Scientist: The target is lipoyl synthase from unclassified Actinomycetota, possibly a single domain of it.

Target sequence: MVKTGFMVGLGETADEVDALLDRLAEVGVDVVTIGQYLRPSSRHLPVVEYVPPQVFAGYASYGEELGLVVVSGPFVRSSFEAEAAYRQALRRKGWGACS

Starting antibody Fv: VH: EVQLVESGGGVVQPGRSLRLSCAASGFTFSDYWMHWVRQAPGKGPEWVAVILADGAYQHSADSVKGRFTISRDNSFNTLYLQMNSLGPEDTAVYYCARDKYPYGESYNGLLFGFWGQGTLVTVSS VL: QSVLTQPPSVSGAPGQRVTISCTGSSSLNLEYIDVHWYQQLPGRAPKLLIFDDNERPSGVPDRFSGSKSGTSASLAITGLQTEDEAYYYCQSLDVSLAEAVFGGGTKVTVL

A model of the two together, with the target as the first chain:
């Protein structure tokens, strides 16, 4: 079981999120968490958007069509690990992962 | 050494307002998300609202949205709950709660690490 | 209305093991969302007992343990002591509502 996650509200578009979900499904990720970026302090990146709940629901529905389990919402615990998980999954399949 | 002391509860008539306060000590108040959680007599707790450490974002349960406002003053280490349009369903002990994790822990959840002793709000005619 | 279901009571003799279940409705996805447990002694505020399914805060004895399988979480108390007589609440996240949700609570009685 391969799990990963990412945060939204940092300036991405819905199409960019759908494309990331496509890539994660393609390389064999099983579970994706999507959380709202909530600025811990002024030293961190600013929030660009507080993403509406229906947009999170849309990401979950899209990922389910791809065979992913997607858990998405404002207080869902997540990370910035999705790109690392994608690269790791490429290495497991024997694809050229870096460069 | 963490202490959370709620005040401002009492008996009020339906339709009235109350403002609750929670005095915090024993930790760096401005590092933590803060919550209000209430518990009606004989029932389990019910989460009411959260406010982020710097006060820039707040979120409330649907049951109180538009009527209750969470706020904080980091200069005075105090959390507030403004409660408007109170009804009998709002009768409960109201707890101030500190989130378990400070900022910088890569945390975006609702987890009630420390609780005050609560203040009773009774809404009755 | 709680979407987390707990039995209303359990009992055991001192030294015995008791378990408390916490079952999520189909909408909660408990398999992928953390469950937390709180102890509430009579007349007192709740206190965090178990977090992140199975982690113990400092000061909580290891006779308290948490586990989760599918849509059901469980709190186990081994070596039951009279001071364990309390209400126990599970708590998780309702992702669609963006709210914390609590179970209705389980009273543990020490016989």
């Amino acid at each position: 079981m391969v799990k990963t996650g990412f945060m939204v509200g940092l300036g991405e578009t819905a199409d960019e999120v759908d494309a990331l979900l496509d890539r994660l499904a393609e390389v064999g990720v099983d579970v994706v968490t999507i959380g709202q970026y909530l600025r811990p302090s002024s030293r961190h990146l600013p929030v660009v958007e507080y993403v509406p709940p229906q947009v999170f629901a849309g990401y979950a529905s899209y990922g389910e069509e791809l065979g992913l389990v997607v858990v998405s919402g404002p207080f869902v615990r997540s990370s910035f690990e999705a790109e690392a998980a994608y690269r790791q999954a490429l290495r497991r399949k024997g694809w050229g992962a870096c460069s | 050494e963490v202490q959370l002391v709620e005040s401002g509860g009492g008996v009020v008539q339906p339709g009235r307002s109350l403002r609750l306060s929670c005095a915090a000590s024993g930790f760096t108040f401005s590092d933590y998300w803060m919550h209000w959680v209430r518990q009606a007599p004989g029932k389990g707790p019910e989460w009411v609202a959260v406010i982020l450490a710097d006060g820039a974002y707040q979120h409330s349960a649907d049951s109180v949205k538009g009527r209750f406002t969470i706020s904080r003053d980091n200069s005075f280490n105090t959390l507030y709950l403004q409660m408007n349009s109170l009804g009998p369903e709002d009768t409960a002990v109201y707890y101030c709660a500190r989130d378990k994790y400070p900022y910088g822990e890569s945390y975006n959840g609702l987890l009630f690490g420390f609780w005050g002793q609560g203040t009773l709000v009774t809404v009755s005619s | 209305q709680s979407v987390l279901t707990q039995p209303p009571s359990v009992s055991g003799a001192p030294g015995q093991r008791v378990t408390i279940s916490c079952t999520g409705s189909s909408s909660l996805n408990l398999e992928y969302i953390d469950v937390h447990w709180y102890q509430q002694l009579p007349g007192r505020a709740p206190k965090l007992l178990i977090f992140d399914d199975n982690e113990r805060p400092s000061g909580v004895p290891d006779r308290f343990s948490g586990s989760k399988s599918g849509t059901s979480a469980s709190l186990a108390i081994t070596g039951l002591q009279t001071e364990d007589e309390a209400y126990y609440y599970c708590q998780s996240l309702d992702v669609s509502l963006a709210e914390a949700v609590f179970g209705g609570g389980t009273k543990v009685t020490v016989l």

All structures and binding effects discussed here are computed, and none is measured.

Scientist: Numbering sequentially along the heavy (H:) and light (L:) chains, what do H:L110->A and L:L93->T do?

Colleague: They are predicted to be severely damaging. Both leucines, in CDR-H3 and CDR-L3, rest against target F75, and L:L93 also reaches target V76. The variant has no reliable bound position, perhaps because the smaller side chains leave that greasy loop poorly covered.

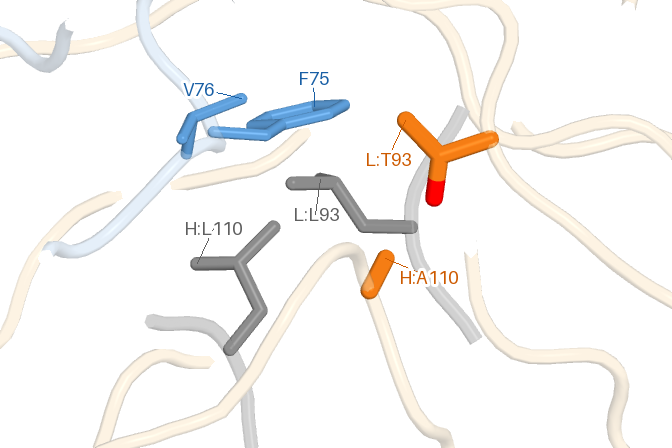
H:L110->A and L:L93->T beside target F75 and V76, with old side chains gray, new ones orange and target residues blue. Here and below, any dashes link polar atoms that lie close in one sampled model; only those that persist from model to model count as bonds in the text.

Scientist: How about H:A56->F, H:Y57->F, L:Y32->V and L:D52->L?

Colleague: That variant is inferior by the score. H:F57 keeps the tyrosine's contacts, while H:F56 finds no lasting partner. In CDR-L1, L:V32 holds target V31 and V71 but loses V69. In CDR-L2, leucine lies against target R77 without the aspartate's salt bridge. Either light-chain loss could contribute.

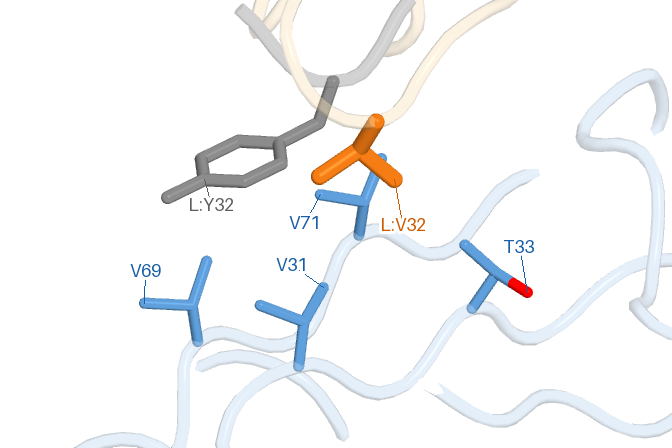
L:Y32->V with target V31, T33, V69 and V71.

Scientist: And H:Y107->Q, H:G109->D and L:I33->L?

Colleague: These are computed to be favorable and become the incumbent. H:Q107 largely withdraws from target R77, and L:L33 from target V71. H:D109 now meets R77, plausibly a good home for a negative charge. Neighboring H:N108 gains a hydrogen bond to the target's P74 backbone and contact with F75. The credit belongs to the set.

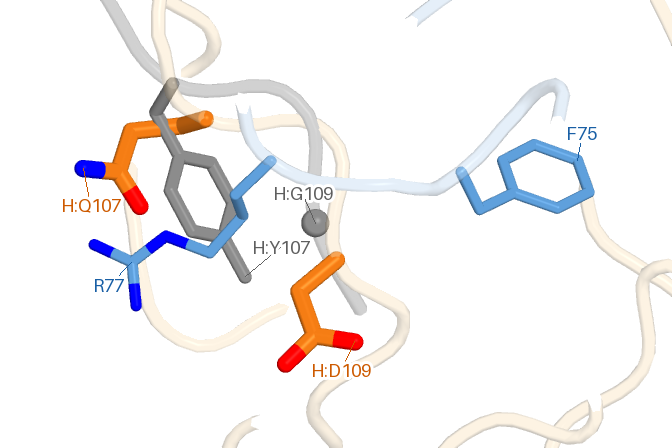
H:Y107->Q and H:G109->D near target F75 and R77.

Scientist: What happens with H:A56->G, H:Y103->N, L:D52->A and L:L93->Y?

Colleague: The combination is predicted to be damaging. H:G56 still grazes target Y50. H:N103 gives up target L38 but adds a hydrogen bond to the P40 backbone, and L:Y93 adds one to the F75 backbone. Those may not repay losing the L:D52 salt bridge to target R77 and the H:N108 bond to target P74.

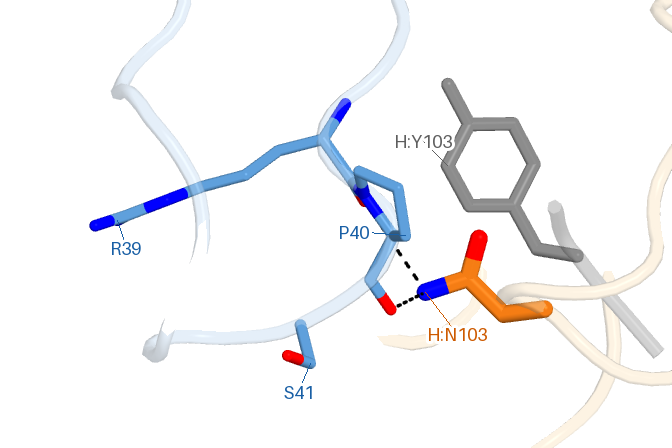
H:Y103->N near target R39, P40 and S41, with the old binder overlaid on the new pose.

Scientist: Suppose we take H:L52->G and L:V95->F?

Colleague: The result is far inferior by the score, with no dependable docking. Glycine removes the CDR-H2 side chain that meets target L38. Phenylalanine may be too bulky where valine fits against target S72 and V76.

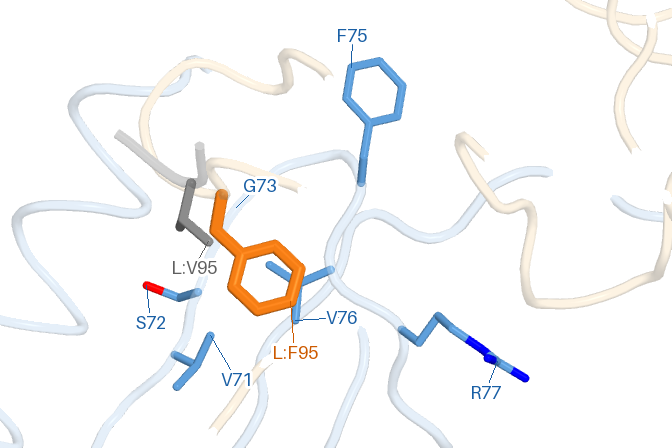
L:V95->F overlaid on the earlier pose, beside target S72, V76 and R77.

Scientist: What about H:V50->I, H:Y57->F and H:S106->G?

Colleague: They are predicted to be tolerated, with essentially no change, so the incumbent stays. H:I50 still meets target F75, and H:F57 keeps target Y50 and F75, suggesting the hydroxyl is dispensable. Glycine drops the serine's faint contacts, and H:D109 slips off target R77.

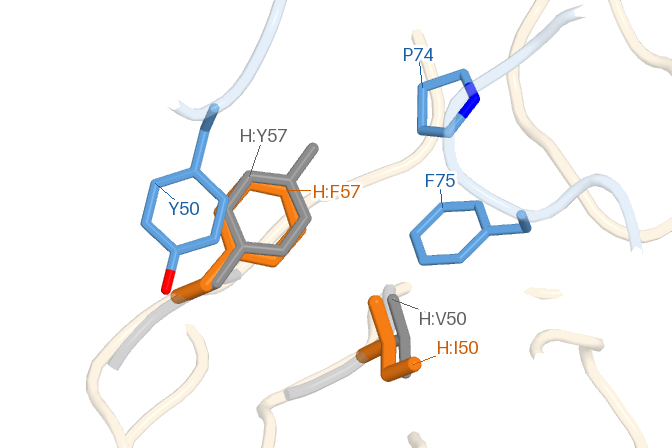
H:Y57->F and H:V50->I with target Y50, P74 and F75.

Scientist: And H:V50->Y, H:E105->M and H:D109->Q?

Colleague: Those are computed to be highly unfavorable, and the complex becomes uncertain. Tyrosine may overfill the space beside target F75 that accepts valine or isoleucine. Glutamine removes a negative charge near target R77, while H:E105 has no regular contact to lose.

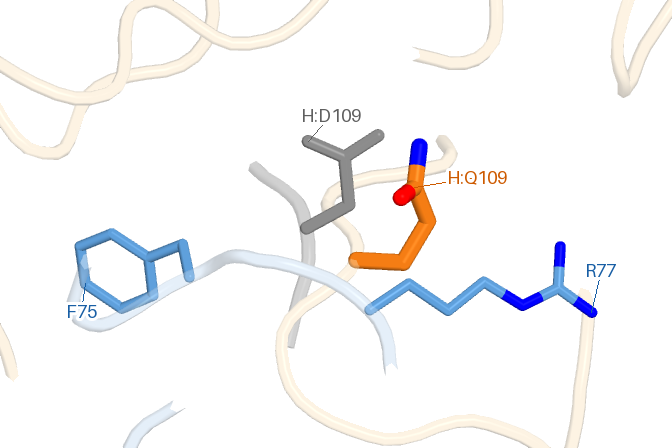
H:D109->Q near target F75 and R77.

Scientist: How do H:A56->E, H:Y103->G, H:L111->V and L:N29->L fare?

Colleague: This variant is superior by the score and takes over as incumbent. The contacts don't explain why. Glycine gives up the tyrosine's hold on target L38, R39 and P40, including a hydrogen bond. H:E56 and L:L29 only brush the target, like their predecessors, and position H:111 stays clear of it.

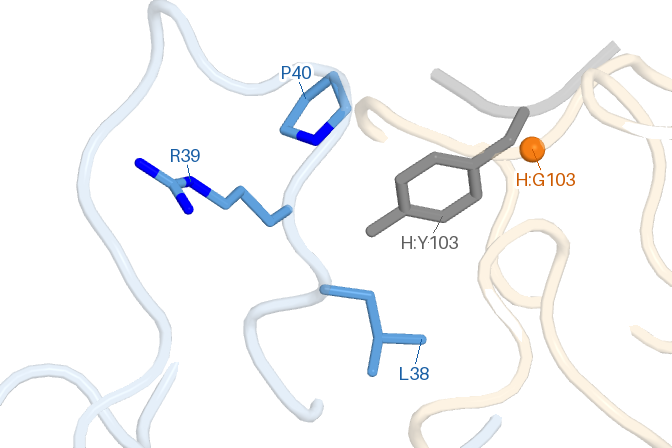
H:Y103->G beside target L38, R39 and P40.

Scientist: What of H:H59->L, H:S106->L, L:L29->F and L:A98->V?

Colleague: They are predicted to be very damaging, although contacts grow. L:F29 settles against target V71, and L:V98 adds target P53 to P74 and F75. H:L59 keeps target F75, and H:L106 loses a faint touch on target S78. No clear cause emerges, and more hydrophobic contact evidently needn't mean stronger predicted binding.

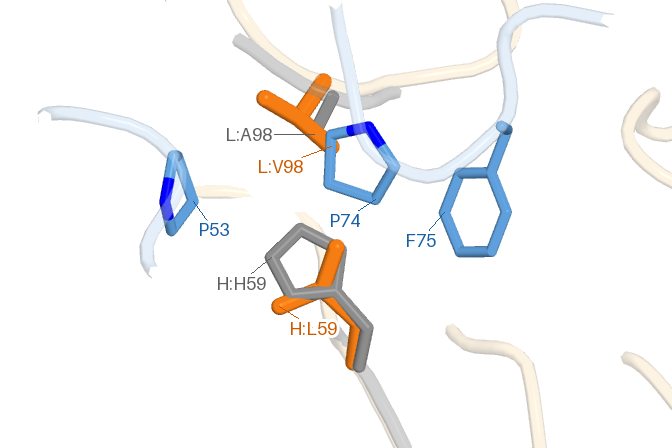
L:A98->V and H:H59->L with target P53, P74 and F75.

Scientist: And L:D34->Y with L:D52->L?

Colleague: The pair is computed to be unfavorable. Both aspartates form salt bridges with target R77. Their replacements still touch it but cannot balance its charge, the likely cost. H:D109 also loses the backbone hydrogen bond it makes to target F75 in the incumbent.

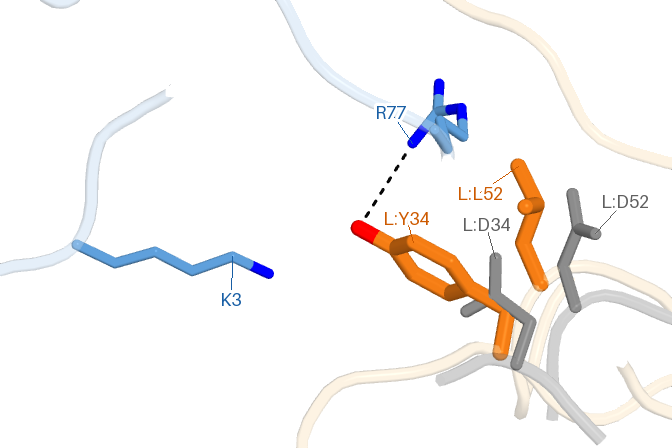
L:D34->Y and L:D52->L near target K3 and R77.

Scientist: What follows from H:E56->P, H:Y57->I and L:D34->S?

Colleague: That set is much inferior by the score. H:I57 keeps target Y50 but loses F75, which an aromatic ring reaches. Serine breaks the L:D34 salt bridge to target R77. Proline leaves target Y50 and may also strain CDR-H2.

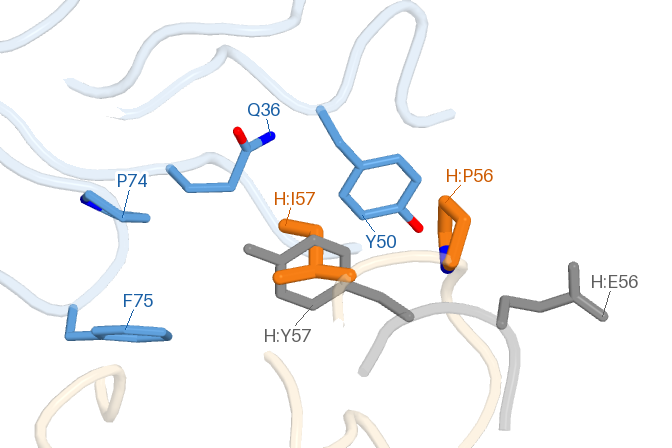
H:Y57->I and H:E56->P with target Q36, Y50, P74 and F75.

Scientist: How about H:G104->W, H:N108->F and L:Y32->S?

Colleague: These are predicted to be severely damaging, leaving no trustworthy bound model. Phenylalanine cannot copy the asparagine's hydrogen bonds to the target backbone at Q36 and P74. Serine is probably too small and polar for the target's strand patch of V31, V69 and V71. Tryptophan may crowd target L38 and P40, which glycine merely skims.

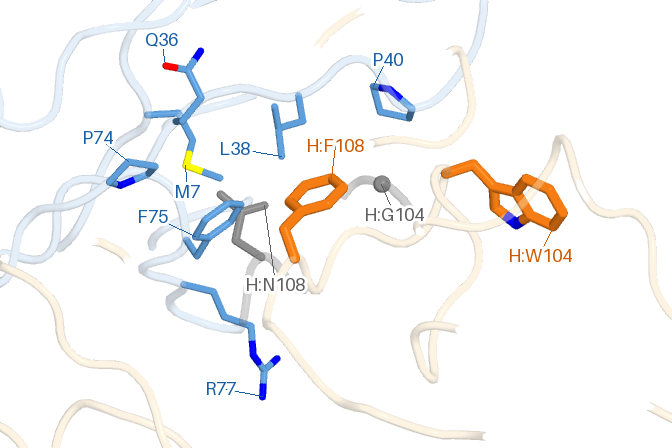
H:N108->F and H:G104->W among target Q36, L38, P40, P74 and F75.

Scientist: And H:E56->R, H:S106->H, L:L33->E and L:L93->D?

Colleague: The variant is computed to be strongly unfavorable and has no settled placement. The heavy-chain edits and L:L33->E alter only marginal contacts. L:D93 is the natural suspect, since it puts a charge where leucine covers nonpolar target F75 and V76.

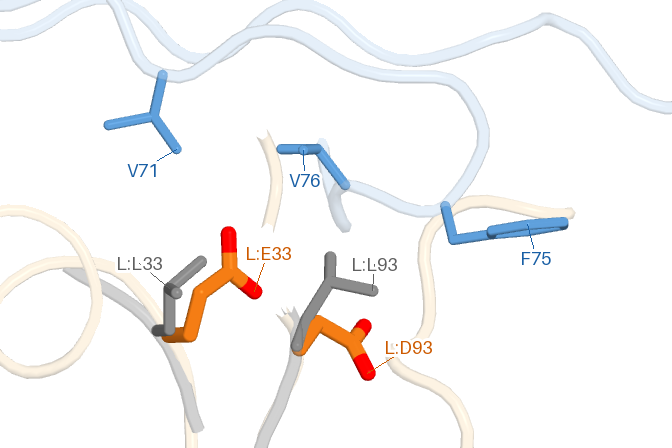
L:L93->D and L:L33->E overlaid on the earlier pose, near target V71, F75 and V76.

Scientist: What do H:Y57->R, H:G104->D, H:N108->I and L:A98->N give?

Colleague: They are far inferior by the score. H:R57 loses target F75, and H:I108 loses both F75 and the hydrogen bonds to target Q36 and P74. H:D104 just brushes target P40, and L:N98 keeps alanine's partners. CDR-H3 gains contacts with target M7, Y37 and L38 but drops its backbone bond to F75, apparently a poor trade.

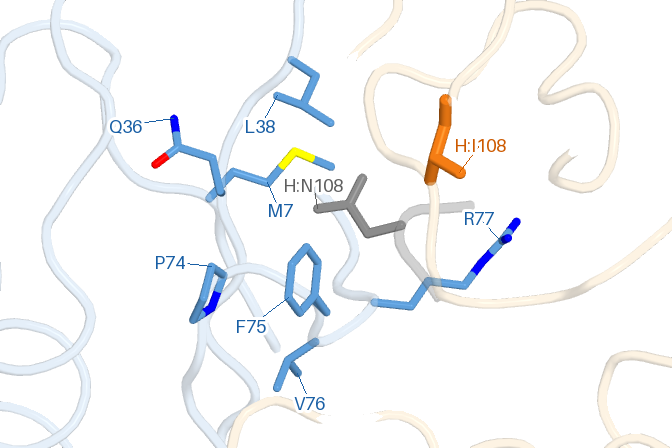
H:N108->I with target Q36, L38, P74 and F75.

Scientist: Consider H:L110->D with L:L93->T.

Colleague: That is predicted to be heavily damaging, with no credible binding arrangement. Burying aspartate against the ring of target F75 should be costly. Still, L:L93->T also accompanies the earlier alanine at H:110, so the threonine could account for both results.

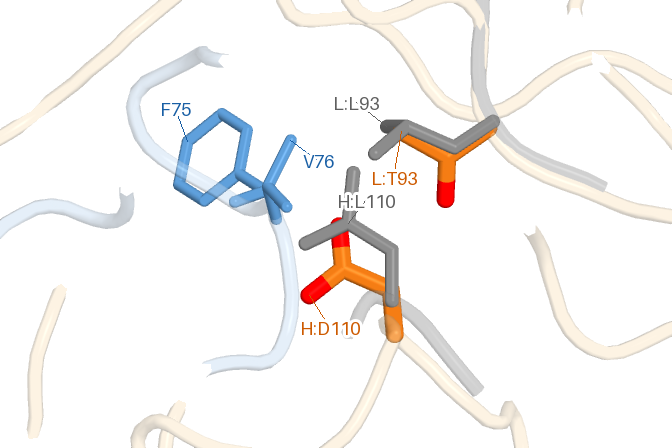
H:L110->D and L:L93->T overlaid on the earlier pose, beside target F75 and V76.

Scientist: And H:L52->V with H:D109->W?

Colleague: Together they are computed to be unfavorable. The shorter valine falls away from target L38. Tryptophan lies against target L38 and F75, but the backbone bond to F75 goes, as do the H:N108 hydrogen bonds. The large ring may displace its neighbor.

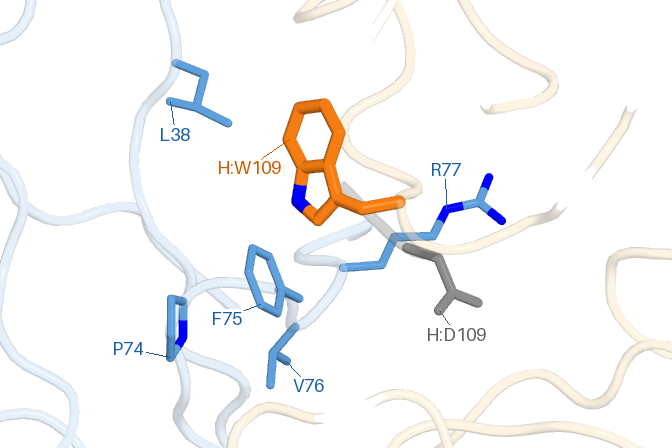
H:D109->W among target L38, P74, F75, V76 and R77.

Scientist: What about H:Y57->V, H:H59->K, H:N108->Y and H:D109->N?

Colleague: The outcome is greatly inferior by the score. H:V57 cannot reach target F75, though H:K59 still does. H:Y108 trades hydrogen bonds for glancing contacts, and H:N109 meets target R77 instead of bonding to the F75 backbone. A looser hold on that loop is a plausible cause.

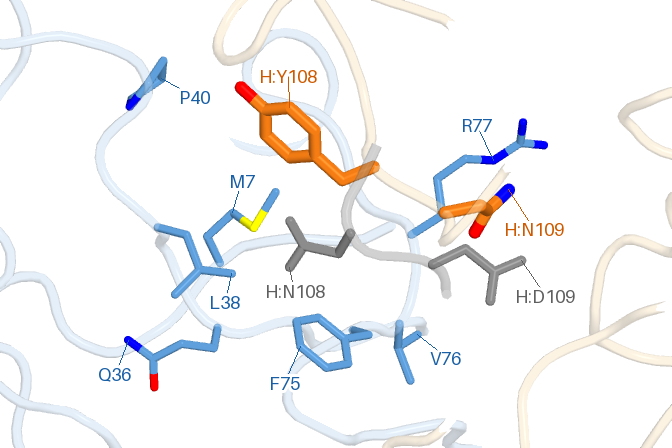
H:N108->Y and H:D109->N near target Q36, L38, F75 and R77.

Scientist: How do H:L52->I and H:H59->Y turn out?

Colleague: They are predicted to be advantageous and give a new incumbent. Isoleucine retains target L38, while the longer tyrosine keeps target F75 and extends to P53 in a helix. Elsewhere, H:Y57 contacts target L38, H:E105 meets target F80, and H:S106 forms a backbone hydrogen bond with target S78. The pair seems to broaden the interface while preserving its core.

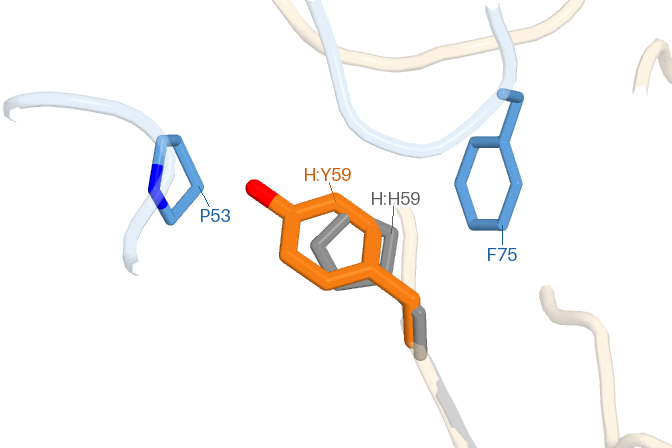
H:H59->Y with target P53 and F75.

Scientist: Which design is best overall?

Colleague: That incumbent, which is far superior to the start by the score and has a confidently modelled interface. It carries H:L52->I, H:A56->E, H:H59->Y, H:Y103->G, H:Y107->Q, H:G109->D, H:L111->V, L:N29->L and L:I33->L.

Its sequence: VH: EVQLVESGGGVVQPGRSLRLSCAASGFTFSDYWMHWVRQAPGKGPEWVAVIIADGEYQYSADSVKGRFTISRDNSFNTLYLQMNSLGPEDTAVYYCARDKYPGGESQNDLVFGFWGQGTLVTVSS VL: QSVLTQPPSVSGAPGQRVTISCTGSSSLLLEYLDVHWYQQLPGRAPKLLIFDDNERPSGVPDRFSGSKSGTSASLAITGLQTEDEAYYYCQSLDVSLAEAVFGGGTKVTVL

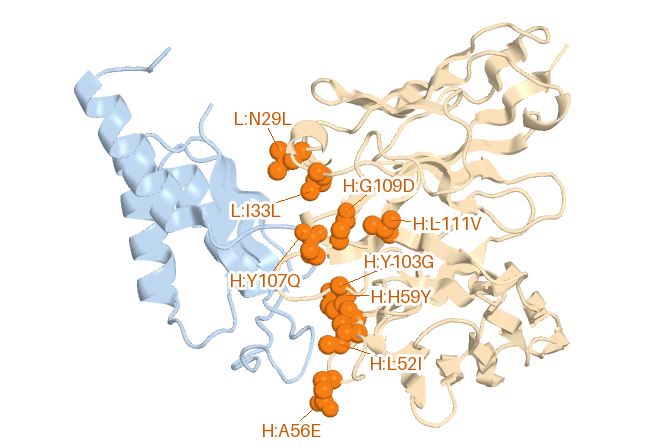
The whole final complex, with the target pale blue, the binder pale orange and side chains differing from the start as orange spheres.

Scientist: So what does this target want from a binder?

Colleague: The predictions favor a snug, largely nonpolar enclosure around target F75. It is built from H:W33, valine or isoleucine at H:50, an aromatic ring at H:57, H:Y59, H:L110, L:L93 and L:A98. Around it, they favor leucine or isoleucine at H:52 for target L38, L:V95 for target S72 and V76, and L:Y32 across the target's valine patch.

The favored polar anchors are L:D34 and L:D52, pairing with target R77, and H:N108, bonding to the target backbone at Q36 and P74. Backbone bonds from H:E105, H:S106 and H:D109 further secure CDR-H3.

The predictions disfavor neutralizing the light-chain aspartates, replacing H:N108 with a hydrophobic residue, shrinking or charging the leucines around target F75, and forcing large rings into H:50, H:109 or L:95. Because every variant combines edits, these preferences are inferences from recurring contacts and chemistry.